Q: What surface of the target, a HIT domain-containing protein, does this minibinder cover?

A: It covers the edge of a β-strand and the helical face beside it. The binder's fourth strand pairs with that edge, and its helix lies against the face. All structures and binding outcomes here are computer predictions, not measurements.

Q: The target sequence is: MDDCIFCKIAKGEIPSDKVYEDDEVLAFLDISPKVPGHTLLIPKQHYPWFEDLPDELLDKVFRAAKRIAKDMKKDSSVGYVQVSVVGKDVPHAHVHLLPQKGISKASAL

The starting binder is: MELYLAKLYLVDKDGNPFPVKPDLIVDMSDEGDNKDFDERIKSFPDLMRKILKESKEIDTFIIEIYKLN

Predicted structure:
Amino acid sequence: MDDCIFCKIAKGEIPSDKVYEDDEVLAFLDISPKVPGHTLLIPKQHYPWFEDLPDELLDKVFRAAKRIAKDMKKDSSVGYVQVSVVGKDVPHAHVHLLPQKGISKASAL
Amino acid sequence: MELYLAKLYLVDKDGNPFPVKPDLIVDMSDEGDNKDFDERIKSFPDLMRKILKESKEIDTFIIEIYKLN
């Protein structure tokens, strides 16, 4: 809990534009978005890396990601939602959700 | 019916994406068979957690979620 900015956001010590919140996870808009609606999803408990998440919390994080992605897809301009676990600059597990327009070239099935 | 496609990729430390097949197509409506989809979506993050812990070459992973209708 030291100088972790995401812990401070989860505790409400730093304001955020919240997208979803429950007792265990928080999703909020990235302040430097790569696309409009770029959302960060974090566990409220501090775990430095995604691979450190316990099973139950991992499940809850990805249930929330699924919920947020469905909500993003209600916008007809959103072609797909990219979900990734990048971001090594803040050692607090976080998931990126990017609502993307169009269809990626890898979508050829 | 709300059909969704999930495409999965591993990303190495140089940023190269590698697709993980097969892709998943599921009905995510309130009336759809969400149990199988939920189990599959949960199994990929569990597998990726293990890969990220054990591999020095894989940096992250990506899930692309598309609505098909």

Call the best binder so far the template. The first round is Y66I, replacing a fourth-strand tyrosine that rests on target Y80. Does it help, hurt, or make no difference?

A: It hurts predicted binding. The variant cannot be placed on the target with confidence, so the cause is uncertain, though contact between the two aromatic rings may matter.

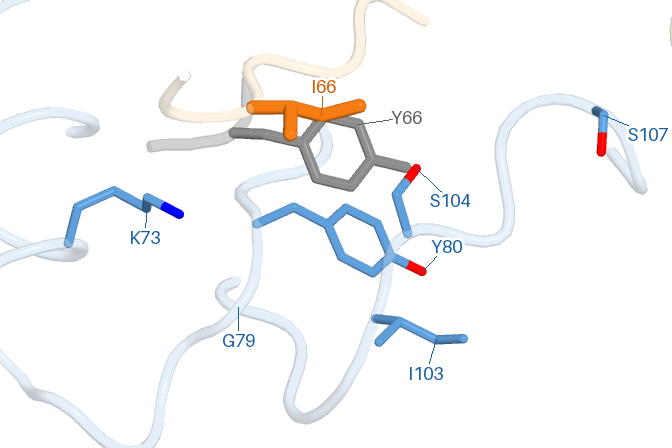
Y66I near target Y80, with the old side chain gray, the new one orange and target residues blue. In every panel, a dashed line is a polar contact in that particular model; the text goes by what most predictions agree on, which may be fewer bonds.

Q: In the binder's helix, K42 only grazes target D59. Does the K42L variant hold onto the target as well as before?

A: Yes, and it is predicted to hold even better. Leucine lies against target D59 and F62, probably giving the aromatic ring a better nonpolar neighbor. K42L enters the template.

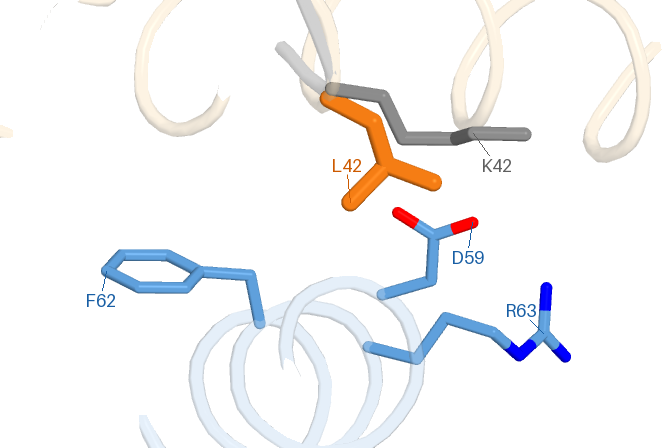
K42L beside target D59, F62 and R63.

Q: On the fourth strand, binder E64 touches target Y80 and hydrogen-bonds to target S104. Suppose someone swaps in E64R. Is that an upgrade?

A: No, more of a wash in the predictions. Arginine still touches target Y80 and hydrogen-bonds to target Q82 instead, plausibly an even trade. The template keeps E64.

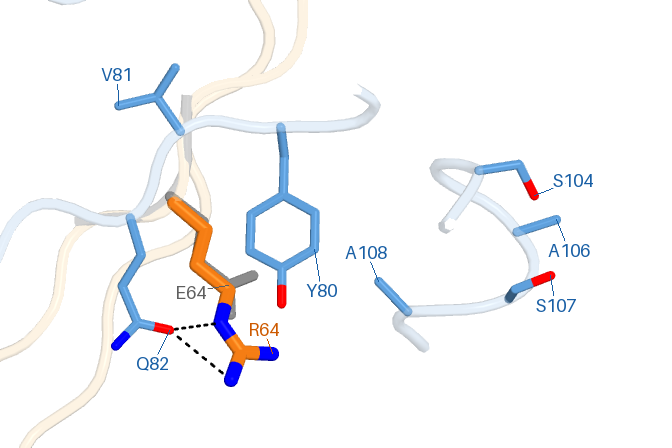
E64R with target Y80, Q82 and S104.

Q: Rate K53L, where the binder's helix meets target E51: helps, hurts, or neutral?

A: It is predicted to hurt. Leucine still reaches target E51, but binder L52 no longer does. A positive side chain may suit this acidic neighbor better.

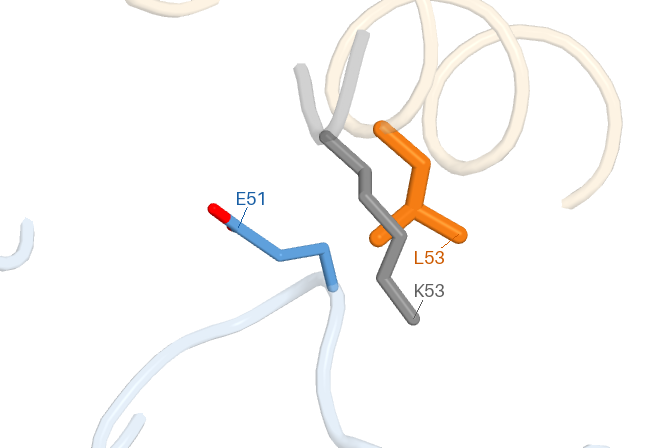
K53L next to target E51.

Q: Binder Y4, on the first strand, leans on target K73, while binder I63 pairs backbone to backbone with target V83. Does Y4F/I63W hold on as well as the template?

A: No, its modelled hold is weaker. The backbone bond survives and binder I62 gains contact with target S84, but F4 only brushes target K73. Tryptophan may be too bulky, though either edit could be responsible.

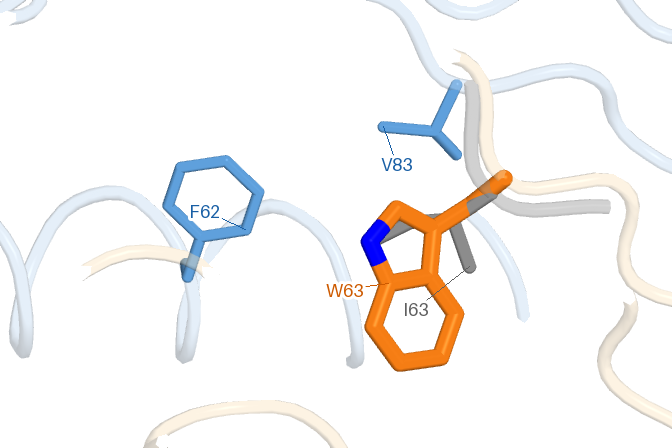
I63W beside target F62 and V83.

Q: Binder I65 shares a backbone hydrogen bond with target V81. Would I65L be an upgrade?

A: Yes, a predicted upgrade, and it joins the template. The bond stays, binder D30 gains a salt bridge to target K66, and binder Y4 moves from target K73 to K70. Leucine's different branching may let the surfaces settle together better.

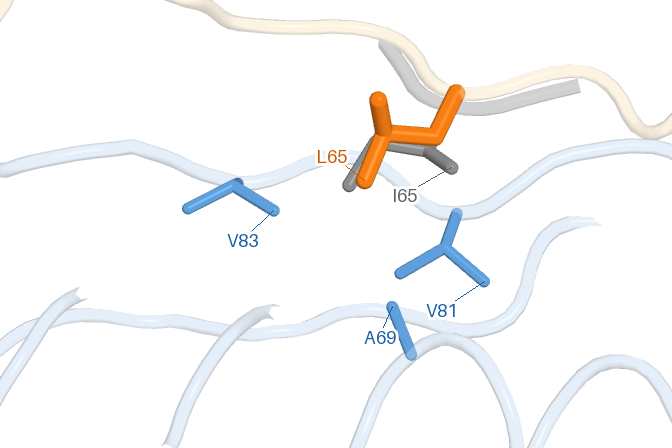
I65L among target A69, V81 and V83.

Q: Binder E64 still contacts target Y80 and S104. How does E64K rate?

A: Neutral for predicted binding, so it is not kept. Lysine stays against target Y80 without the hydrogen bond, and binder Y9 and P17 leave target A106, apparently at little cost.

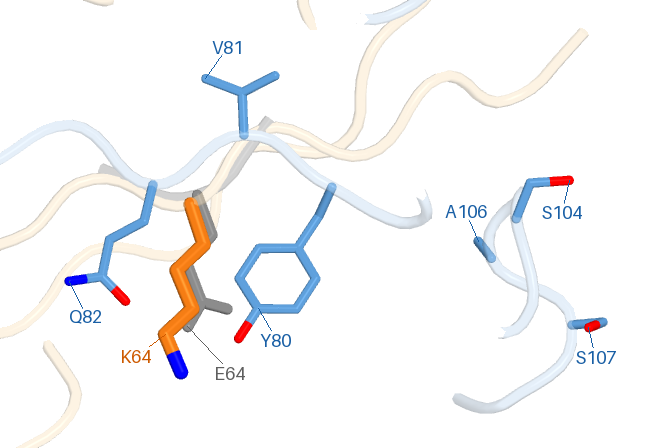
E64K near target Y80, S104 and A106.

Q: With E64V at that same spot, does the binder hold on as well as before?

A: Yes, just as well by prediction, and the template stands. Valine also touches target Y80, binder F61 gains a backbone bond to target V85, and binder P17 loses target A106. The hydrogen bond to target S104 looks dispensable.

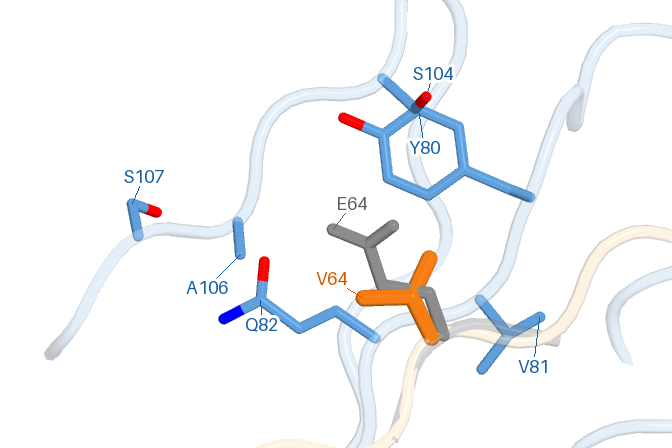
E64V near target Y80, Q82 and S104.

Q: On the first strand, binder Y9 sits against target A106 and hydrogen-bonds to the backbone of target S107. Suppose Y9N goes in. An upgrade?

A: No, a computed downgrade. Asparagine makes no lasting contact, probably because it is too short. The binder shifts, gaining contacts with target R63 and K66 while losing others with target K70 and A106.

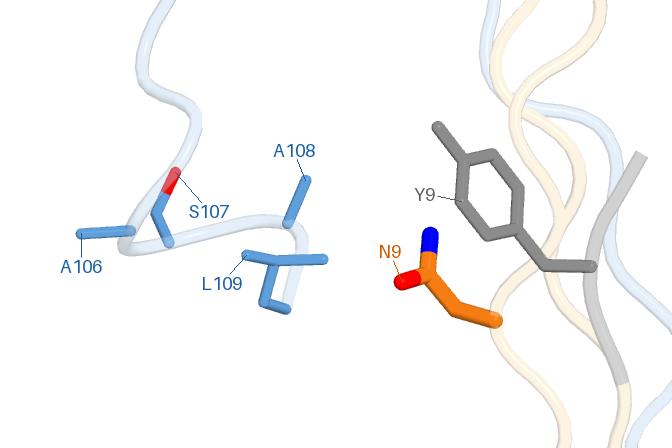
Y9N beside target A106 and S107.

Q: Binder E2, in a loop, forms a salt bridge with target K70. Is E2W helpful, harmful, or neutral?

A: Harmful, the predictions say. Tryptophan lies along target K70 and binder Y4 picks up target K73, but these contacts apparently cannot replace the charge pair.

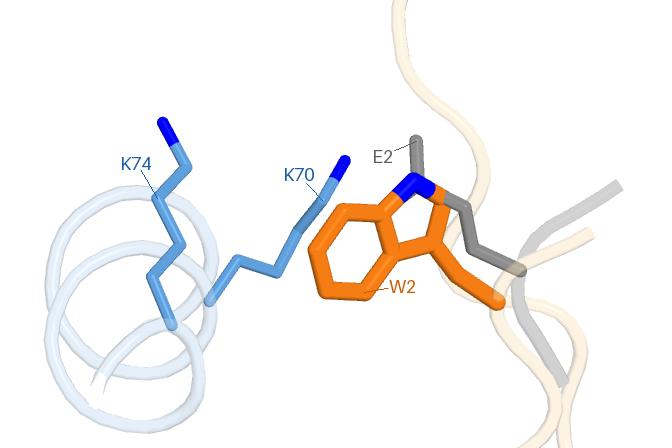
E2W with target K70 and K74.

Q: K21R/E64R changes a binder loop residue with no stable target contact, plus the glutamate touching target Y80 and S104. Does this variant hold on as well?

A: Yes, it is expected to hold about equally, and neither edit is kept. R21 finds no steady partner, R64 again touches target Y80 and bonds to target Q82, and binder Y9 and P17 lose target A106. That fits a tolerant position 64.

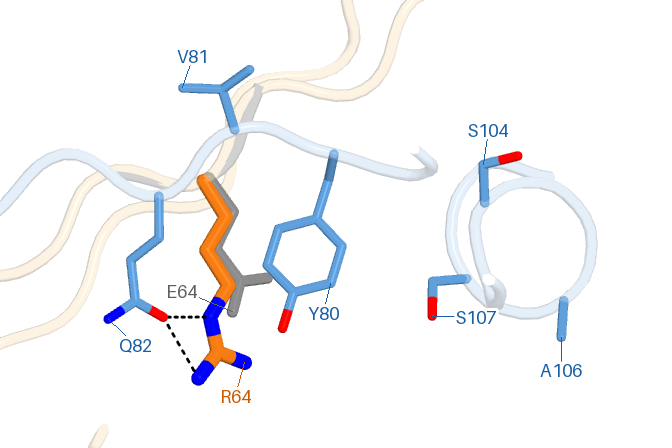
E64R among target Y80, Q82 and A106.

Q: Back to binder I63, paired with target V83. Would swapping in I63S improve binding?

A: No, it is a predicted downgrade. The backbone bond persists, but the binder shifts. Its D33 gains salt bridges to target R63 and K66, while its F37 leaves target F62 and its Y4 and D30 leave target K70. Isoleucine's nonpolar bulk probably supports the surrounding packing.

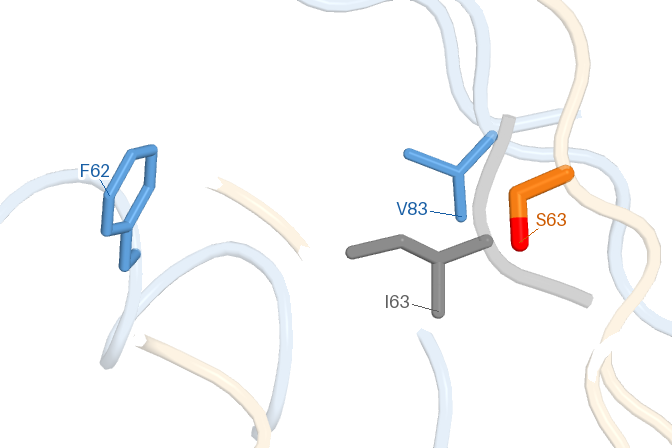
I63S beside target F62 and V83.

Q: On the fourth strand, binder T60 hydrogen-bonds to the backbone of target V85 and touches target V86. Rate T60G: helps, hurts, or neutral?

A: It helps predicted binding and enters the template. Glycine itself makes little contact, but binder F61 gains a backbone bond to target V85, binder V11 reaches target V86, and binder I62 meets target S84. Removing the side chain may let the strands draw closer.

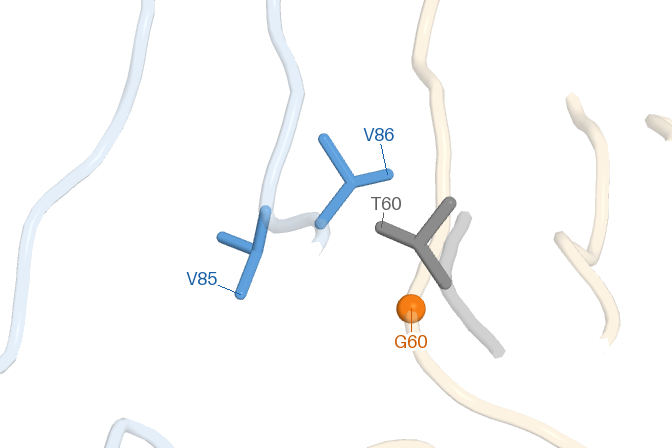
T60G next to target V85 and V86.

Q: In the helix, binder L42 touches target D59 and F62. Binder R49 lies against target F50, E51 and L58, bonds to the backbone of target L53, and forms a salt bridge with target D55. Does L42K/R49E hold on as well?

A: No, it is modelled to hold less well. K42 forms a salt bridge with target D59 but loses target F62. E49 loses both of arginine's polar bonds and puts a negative charge near target D55. Both edits plausibly cost something, though only position 42 has been compared alone.

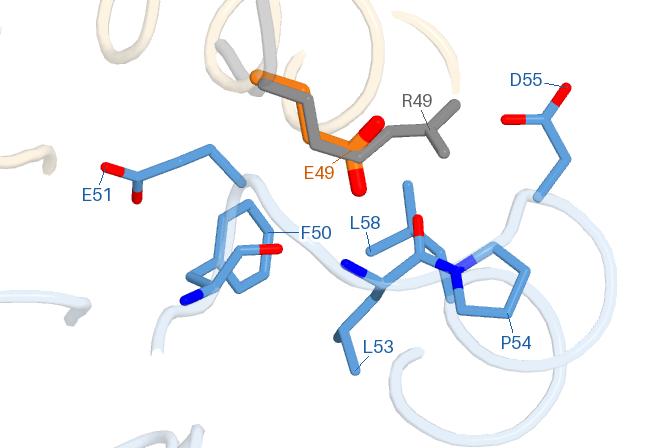
R49E among target F50, E51, L53, D55 and L58.

Q: Suppose someone puts in I63T, again opposite target V83. Is that an upgrade?

A: No, a downgrade in predicted binding. The backbone bond remains, but binder F37 loses target F62 and K66, and binder D30 loses its salt bridge to target K66. Threonine branches like isoleucine, so size and nonpolar character seem to be what is missing.

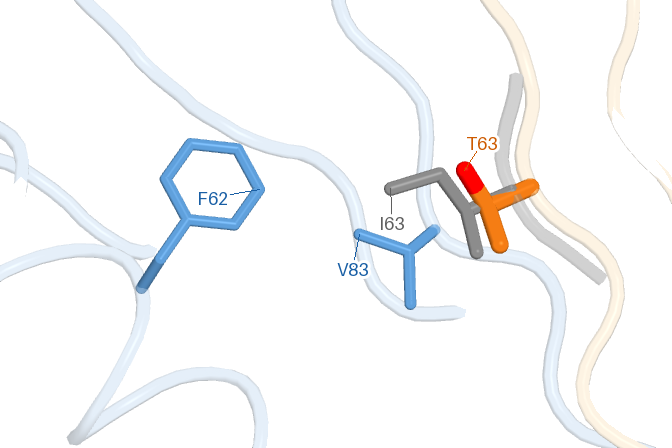
I63T beside target F62 and V83.

Q: Binder D46, in the helix, sits near the like-charged target D55, and binder I62, on the fourth strand, touches target Q82 and S84. How does D46K/I62K rate?

A: It is predicted to help, and both edits are kept. K46 touches target L58 and forms a salt bridge with target D59, K62 keeps isoleucine's partners, and binder P45 gains target F50. Turning repulsion into attraction is a likely reason, but neither edit is tested alone.

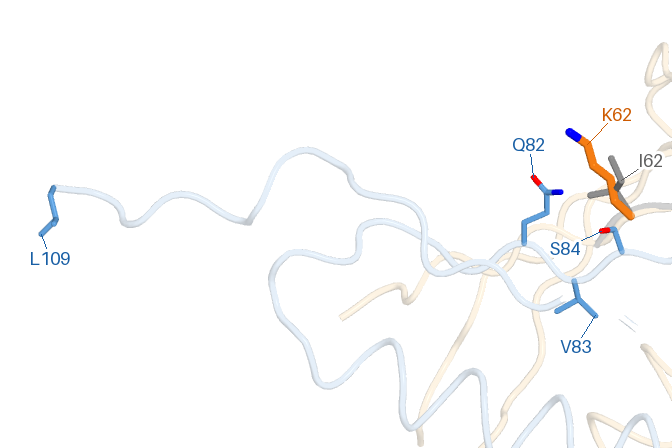
I62K with target Q82 and S84.

Q: Which design ranks best overall?

A: The one carrying K42L/D46K/T60G/I62K/I65L. Its predicted binding is far better than the start's, and its interface is modelled with confidence.

Its sequence is: MELYLAKLYLVDKDGNPFPVKPDLIVDMSDEGDNKDFDERILSFPKLMRKILKESKEIDGFKIELYKLN

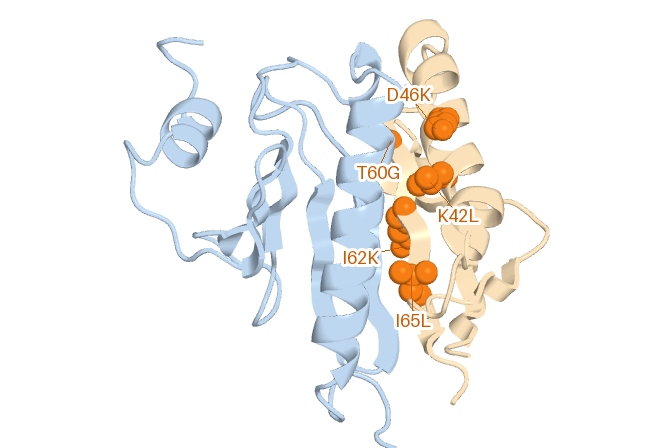
The final complex, with the target pale blue, the binder pale orange and side chains that differ from the start as orange spheres.

Q: So what does this target want from a binder?

A: The predictions favor a strand whose backbone at positions 61, 63 and 65 pairs with target V85, V83 and V81. Along that binder strand, they prefer glycine at 60, isoleucine at 63, leucine at 65 and tyrosine at 66. Position 64 accepts either charge or a valine.

The target's nonpolar patch of F50, L58 and F62 is covered by binder F37, L42, P45 and F61. Around it, the favored design matches charges: binder K46, R49 and K53 face target D59, D55 and E51, while binder E2, D30 and D38 face the basic stretch of target R63, K66 and K70.

The predictions argue against small polar residues at binder position 63, shortening binder Y9 to asparagine, replacing binder E2 or K53 with a hydrophobic residue, and probably placing an acid near target D55.